A glutamate sits at the centre of this site, on a helix that also carries leucines and an arginine, with a β-strand and proline-bearing loops close by. The target is a pyridoxamine 5'-phosphate oxidase N-terminal domain-containing protein from Actinomycetes, and the binder is a 119-residue nanobody. Every structure and outcome here is computed, with nothing measured in a lab.

Target sequence: MTPEEARDRFTAARVARLATVSADGVPHLVPVTFAVRGDVVVFAVDHKPKSTTALRRLRNIESNPAVCFLADGYAEDWSRLWWARADGVARVEPPGAEPVAWLVAKYEQYAQRPPEHAVVVTDVHTWSGWAGS

Starting nanobody: QLQLVESGGGLVQPGGSLRLSCEASGFTISGYAMYWYRQAPGKQRELVAFISIRGVTTYADSVKGRFTISRDNAKNTVYLQMNSLRPEDTAIYYCVTIDIGEDNLDTYWGKGTPVTVSS

Modelled complex:
């Protein structure tokens, strides 16, 4: 799978798994909804839940901005299996007009309730993927 | 109690330079990523420059090579050096930070400092 094909497949996916790492090297993995424009991946953060786990990925990014996103497809016909990964450098930002618009364009739920707390913006330096055959 | 106060804005001719300052009080900037945003009349706020806790910087494409963000943790101050200014740089410039705690996520904006670039 070429980097361009990996980016295209990743972009079309509805959910990815975000990997972050704490300052001590402890991994953290959560599902995210996201949008892509060029080599930029964005996702919104809603801190309304009382759980400190909801903010763990943000604290991880502040201490170690290296992140990885994985999207994949499973089918019983294993020739149709694939995964695509984005590796990059993330930062937490206040909700900017462009990242919010990108999310609103992809998800009805964000169109109804736009993100109001933060977005994470990742500059992707490596797209990679694999497809079965 | 977190406060951010910008200064150094004003009127300048195209091609000129300005240095904006942002003095923080009620917290120590050494533990925070710091941001400069701007808002031109009739437009939405946009990120201009970012500096991480570790000094990693990012710039909007429109200012790359002309603007420099820096921090002086000893003075609790963040700077934006703006060179080769253009009329499209005319905006109110805001100093911003985000407080990410265990169960809070709060964004703090300064009052803004206006910059006008015109002949």
């Amino acid at each position: 799978m070429t980097p361009e094909e990996a980016r295209d497949r990743f972009t079309a996916a509805r959910v990815a798994r975000l990997a972050t790492v704490s300052a001590d090297g402890v991994p953290h993995l959560v599902p995210v909804t996201f949008a892509v424009r060029g080599d930029v991946v964005v996702f919104a953060v809603d801190h309304k839940p009382k759980s400190t786990t909801a903010l763990r990925r943000l604290r991880n990014i502040e201490s170690n901005p290296a992140v990885c996103f994985l999207a994949d497809g499973y089918a019983e016909d294993w020739s149709r299996l694939w995964w695509a990964r984005a590796d990059g450098v993330a930062r937490v930002e206040p909700p900017g007009a462009e990242p919010v618009a990108w999310l609103v364009a992809k998800y009805e739920q964000y169109a109804q309730r736009p993100p109001e707390h933060a977005v994470v913006v990742t500059d992707v330096h490596t797209w990679s993927g694999w497809a079965g055959s | 109690q977190l406060q951010l106060v910008e200064s150094g804005g004003g009127l300048v001719q195209p091609g000129g330079s300005l240095r904006l300052s942002c003095e923080a009080s009620g917290f120590t900037i050494s533990g925070y990523a710091m941001y400069w945003y701007r808002q031109a009349p009739g437009k939405q706020r946009e990120l201009v420059a970012f500096i991480s806790i570790r000094g990693v910087t990012t710039y909007a494409d429109s200012v790359k090579g002309r603007f420099t963000i820096s921090r002086d943790n000893a003075k609790n101050t963040v700077y934006l050096q703006m060179n080769s200014l253009r009329p499209e740089d005319t905006a109110i410039y805001y100093c911003v930070t985000i407080d990410i705690g265990e169960d809070n996520l709060d964004t703090y904006w300064g009052k803004g400092t206006p910059v006008t670039v015109s002949s």

Residues are numbered sequentially along each chain, not by an antibody scheme. At the start, the binder's CDR3 lays Ile100 against that glutamate, Glu62, and target Leu58, Arg59 and Val92. In CDR2, Phe50 meets target Arg91 and Arg54 meets target Ser63, while Tyr35 in CDR1 hydrogen-bonds to the Val92 backbone. Binder Tyr37, Ile98, Thr107 and Trp109 gather around target Pro94.

The first trial combines F50L and G101R. Binder Phe50 rests on target Arg91, and Gly101 in CDR3 grazes target Leu55 and Arg59. Computed binding goes down sharply, and the variant cannot be placed reliably. Losing a ring against Arg91 could be responsible, as could bringing a positive charge near Arg59; this trial cannot separate them.

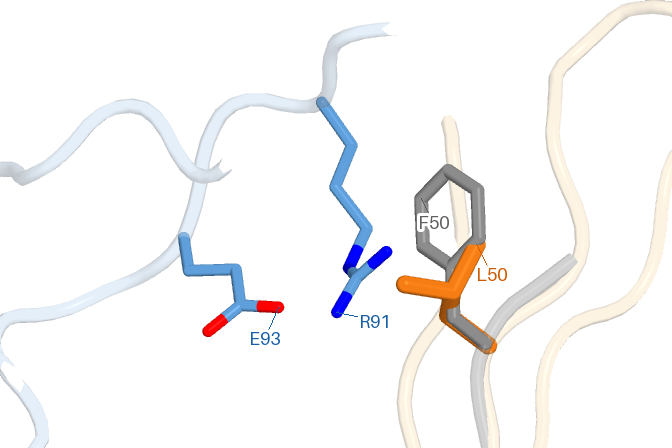
F50L beside target Arg91 and Glu93, with the variant overlaid on the earlier pose, the old side chain gray, the new one orange and target residues blue. Only one of the repeated predictions is pictured each time, with dashes for its possible hydrogen bonds; the discussion ignores those that don't recur across predictions.

S52A changes a CDR2 serine that has no consistent target partner. It is predicted to be neutral and is not kept. The alanine touches target Pro65, and the binder's Gly101 backbone gains a hydrogen bond to target Arg59. The serine hydroxyl seems dispensable at this stage.

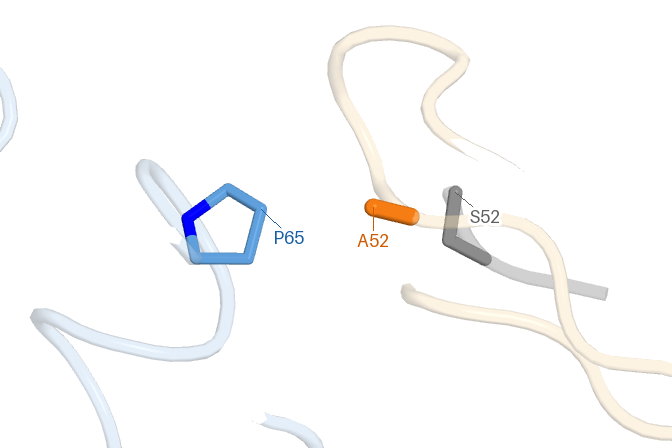
S52A next to target Pro65.

A33E and Y35F come together in CDR1, where Ala33 skims target Glu62 and Tyr35 bonds to the target's Val92 backbone. The pair performs about like the starting design in silico and is set aside. Binder Glu33 lies against Glu62 despite their like charges, and Phe35, lacking the hydroxyl, shifts to target Glu93 and Pro94. Binder Ile100 loses Glu62, and Leu105 loses target Ala118. The contacts do not explain why this costs so little.

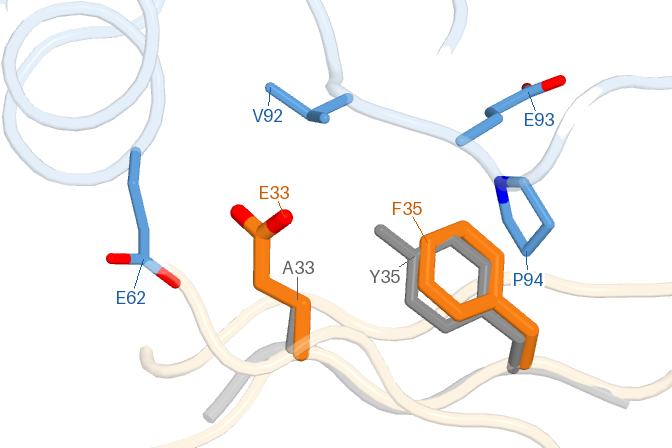
Y35F and A33E among target Glu62, Val92, Glu93 and Pro94.

The next trial pairs V56I in CDR2 with D103T in CDR3. Binder Val56 has no lasting contact, and Asp103 only brushes target Leu55. The pair is expected to enhance affinity and becomes the best design so far. Ile56 reaches target Pro65, while Thr103 stays at the fringe, by target Lys50 and Leu55. Added nonpolar contact with the proline is a plausible reason, though neither substitution is tested alone.

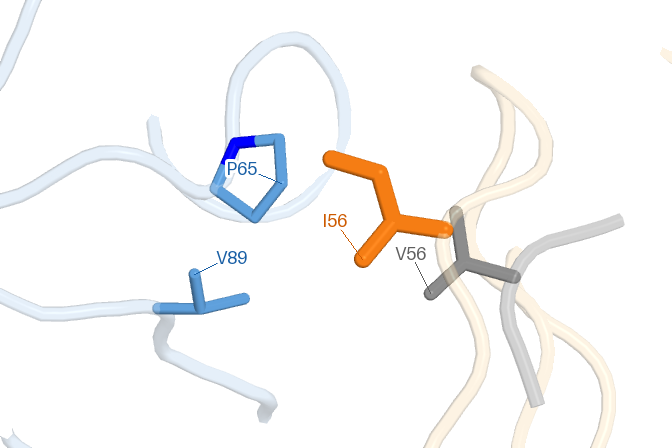
V56I with target Pro65 and Val89.

G101Q gives a side chain to the CDR3 glycine, whose backbone now hydrogen-bonds to target Arg59. By the model, this variant is far less likely to bind, and it has no dependable placement. Both variants that replace this glycine fare badly, suggesting that the loop needs backbone angles that glycine adopts most easily.

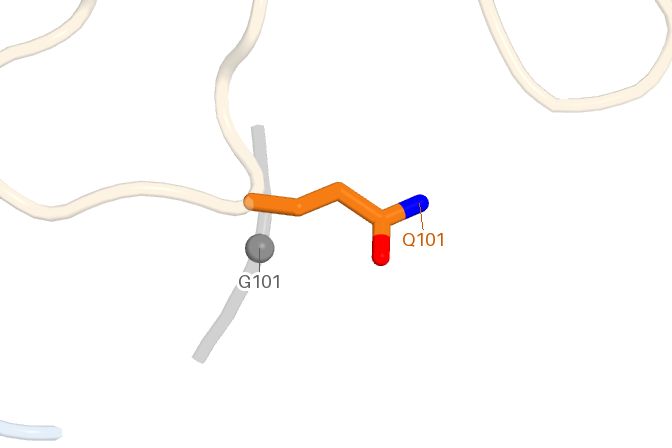
G101Q, with no target residue near enough to draw.

L105D replaces a CDR3 leucine that lies against target Val45, Leu58 and His117. The substitution is predicted to be strongly deleterious. Its new contacts cannot be read with confidence, but a carboxylate would probably have to shed water at this largely nonpolar patch and gain little in return.

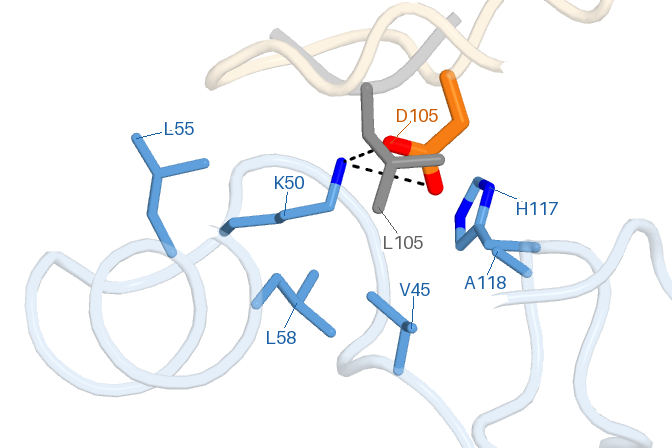
L105D amid target Val45, Lys50, Leu55, Leu58, His117 and Ala118.

I53R and I100F alter two binder isoleucines: Ile53 in CDR2 touches target Glu62, and Ile100 nestles among target Leu58, Arg59, Glu62 and Val92. The variant underperforms badly in silico, with no clear binding arrangement. A rigid ring may not fit where Ile100 does, or arginine may disturb the packing at position 53 despite the nearby acid.

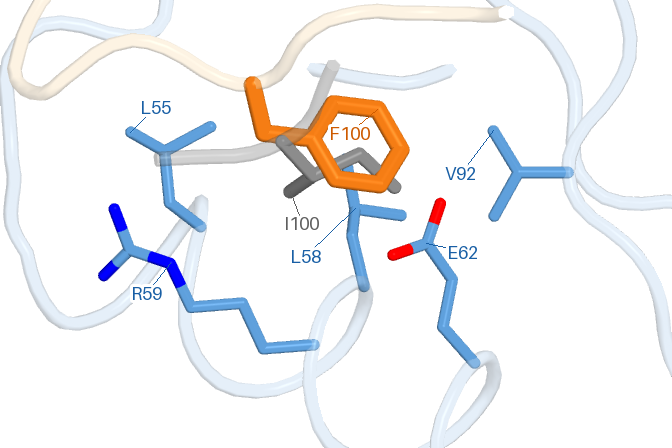
I100F among target Leu55, Leu58, Arg59, Glu62 and Val92.

In CDR2, T58I changes a threonine that leans on target Arg91. Computed binding goes down, and the variant's position on the target is uncertain. A wholly nonpolar side chain may be a poor neighbour for this charged part of the surface.

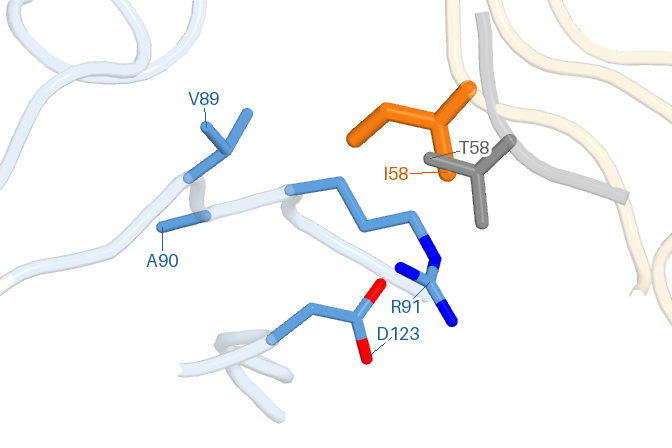
T58I facing target Val89, Ala90, Arg91 and Asp123.

F50L now returns alone, removing the binder's ring from target Arg91. It is expected to reduce affinity. Leucine still touches Arg91, and binder Leu105 picks up target Lys50, so simply keeping contact appears insufficient. A flat aromatic face probably suits the arginine better than a branched aliphatic one.

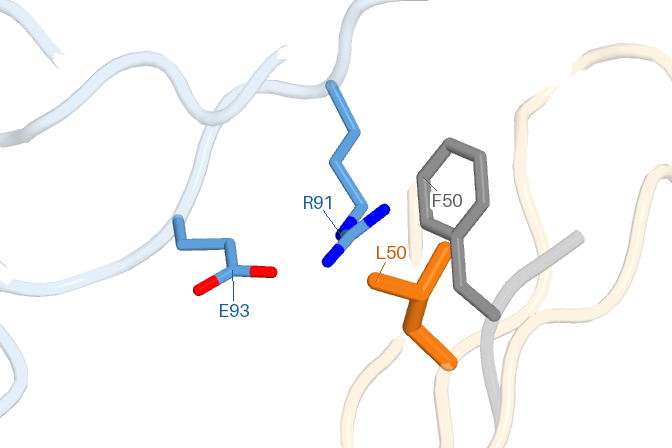
F50L with target Arg91 and Glu93.

S52T adds a methyl group to binder Ser52, still without a regular partner. The predicted loss of affinity is large, and no reliable complex emerges. Since alanine is tolerated in the starting design, the likely trouble is branching close to the backbone, where there may be little room.

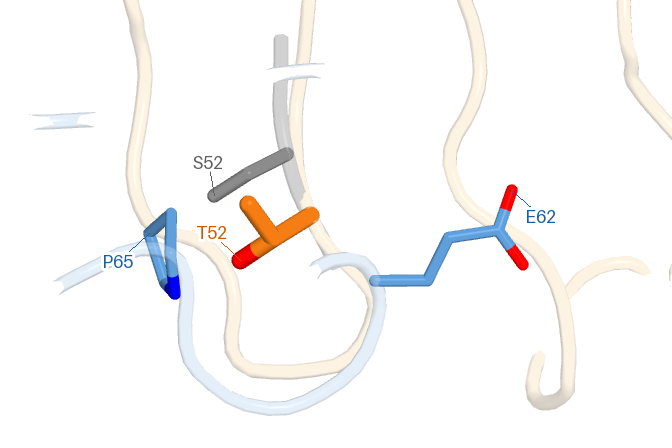
S52T near target Glu62 and Pro65.

A33R and N104Y enlarge two lightly engaged binder residues, Ala33 by target Glu62 and CDR3's Asn104 by target Leu55. The pair underperforms the best design so far in silico. Arg33 forms a salt bridge with Glu62 and Tyr104 stays peripheral, but binder Ile100 loses target Arg59 and Leu105 loses target Leu58. The charge pair may not repay the loosened CDR3 packing, which either substitution could cause.

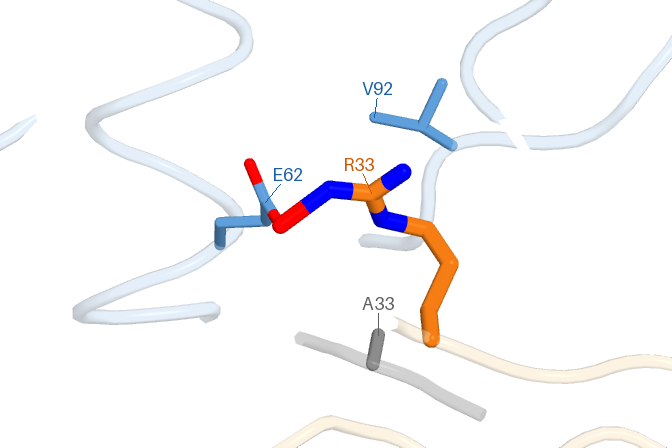
A33R with target Glu62 and Val92.

Y32F takes the hydroxyl from a CDR1 tyrosine that makes no persistent contact. Computed binding is essentially unchanged, and tyrosine stays. The phenylalanine just grazes target Glu62, consistent with a position at the edge of the interface.

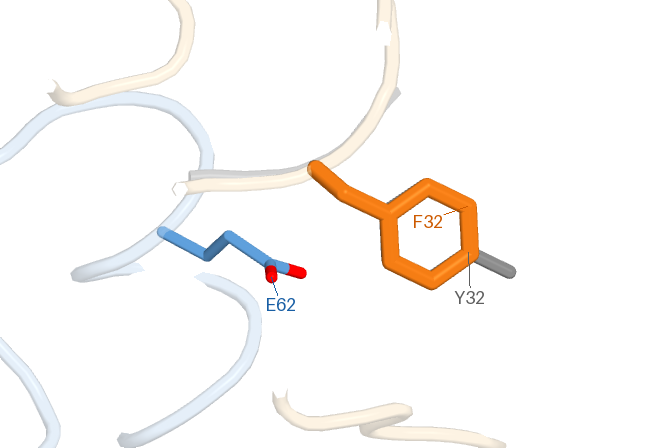
Y32F near target Glu62.

A33I revisits the binder alanine that skims target Glu62. This substitution is predicted to be highly deleterious and leaves the binding geometry unresolved. Glutamate and arginine, each tried with a second substitution, do less harm despite their length, so isoleucine's bulk next to the backbone is the likelier problem.

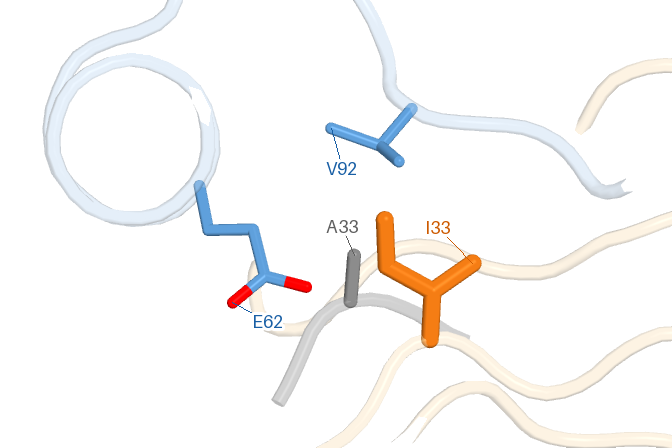
A33I beside target Glu62 and Val92.

T58H puts an imidazole in place of the binder threonine resting on target Arg91. Computed binding goes up, and the substitution joins V56I and D103T in the best design so far. His58 keeps the contact with Arg91 and adds a hydrogen bond to it. Set against isoleucine, this suggests that the position favors a side chain able to both pack and hydrogen-bond.

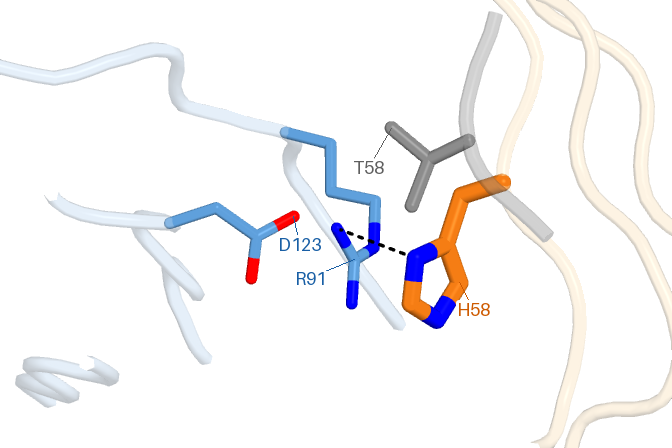
T58H with target Arg91 and Asp123.

I98H changes a CDR3 isoleucine lying along target Val92, Glu93 and Pro94. It is predicted to be beneficial and is carried forward. His98 sits against Val92 and hydrogen-bonds to its backbone. Binder Tyr35 leaves Val92 and Glu93 to hydrogen-bond with target Glu62, and binder Ala33 settles against that glutamate too. Histidine seems to take over the tyrosine's job at the strand, freeing it to engage the helix.

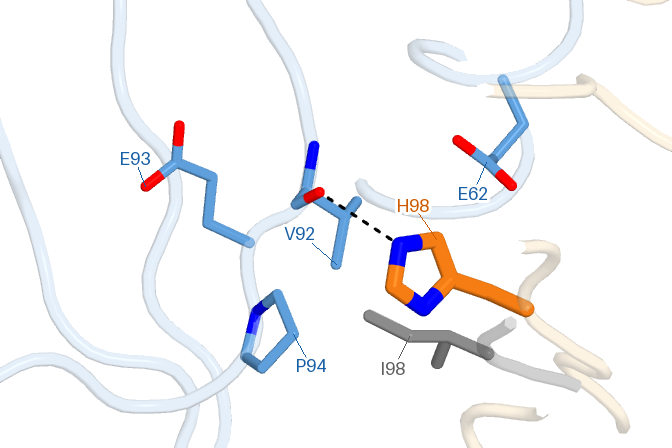
I98H among target Glu62, Val92, Glu93 and Pro94.

Y35I replaces that binder tyrosine, now packed against and bonded to target Glu62. The model makes this variant much less likely to bind and gives it no trustworthy placement. Isoleucine lacks both hydroxyl and ring. Phenylalanine is tolerated alongside A33E, before the bond to Glu62 exists, so the loss may reflect the ring, the newer bond or both.

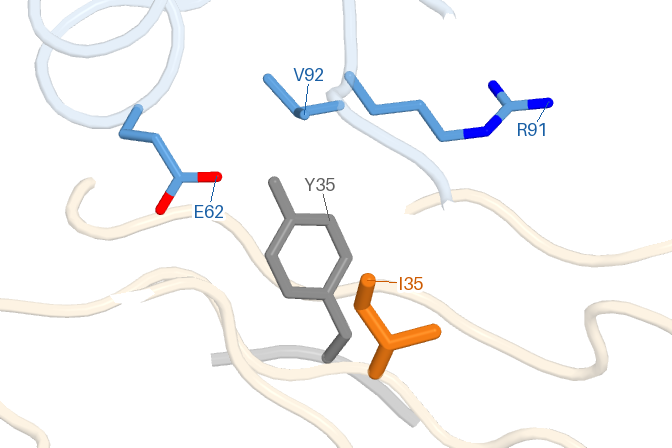
Y35I with target Glu62, Arg91 and Val92.

G31T adds a side chain at a CDR1 glycine with no regular target contact. No real change in affinity is expected, and it is not retained. Threonine finds no partner either, so this position probably lies outside the interface.

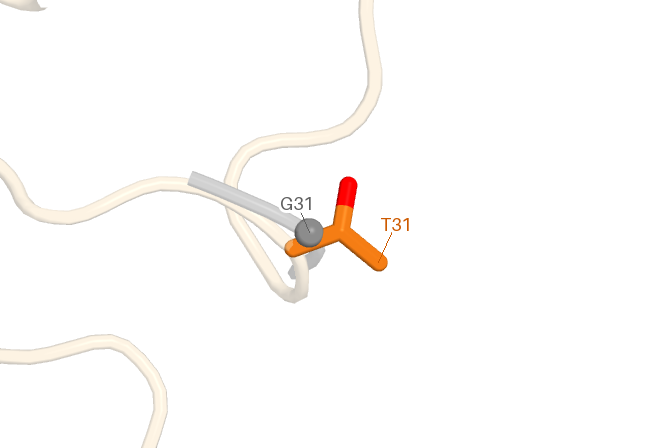
G31T, with no target residue within drawing range.

R54K exchanges positive residues in CDR2, where Arg54 touches target Ala23 and Ser63 and hydrogen-bonds to both, at Ala23 through the backbone. Computed binding holds level, and arginine stays. Lysine keeps the Ala23 interactions and bonds to Ser63 backbone to backbone, which suggests that either long, basic side chain can serve.

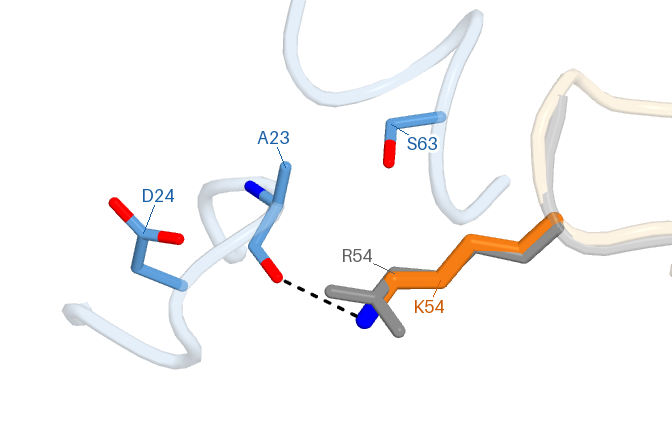
R54K beside target Ala23, Asp24 and Ser63.

The best design overall carries V56I, T58H, I98H and D103T. It far outperforms the starting nanobody in silico, although confidence in its predicted interface is only moderate.

Final sequence: QLQLVESGGGLVQPGGSLRLSCEASGFTISGYAMYWYRQAPGKQRELVAFISIRGITHYADSVKGRFTISRDNAKNTVYLQMNSLRPEDTAIYYCVTHDIGETNLDTYWGKGTPVTVSS

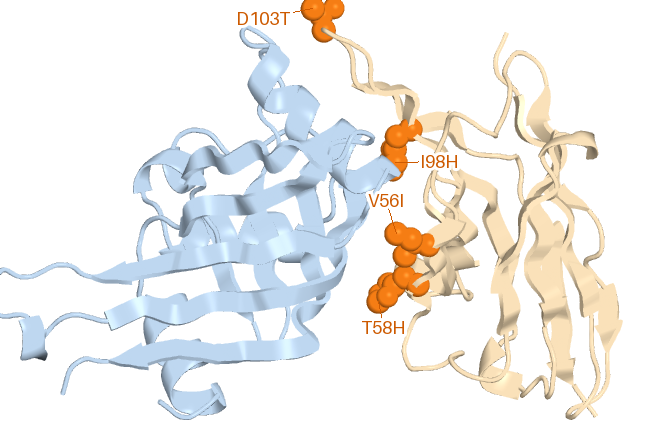
The whole final complex, with the target pale blue, the binder pale orange and the side chains that differ from the start as orange spheres.

The predictions favor a binder that surrounds target Glu62 with uncharged residues: a small Ala33, a hydrogen-bonding Tyr35, and isoleucines at 53 and 100, though those two are only tested together. In CDR3 they favor His98 bonded to the target's Val92 backbone, glycine at 101 bonded to target Arg59, and leucine over aspartate at 105, even though Leu105 is not among the final contacts. Binder Thr107 and Trp109 cover target Pro94.

In CDR2, the favored arrangement has an aromatic Phe50 over target Pro65, Val89 and Arg91, and a polar His58, which in the final complex touches Val89 and hydrogen-bonds to target Asp123 instead of Arg91. Binder Ile56, which arrives together with Thr103, lies on target Asn64 and Pro65, and either arginine or lysine at 54 can reach target Ala23. The predictions argue against β-branched side chains at binder positions 33 and 52, aliphatic replacements for the rings at 35 and 50, isoleucine at 58, an acid at 105 and long side chains at 101.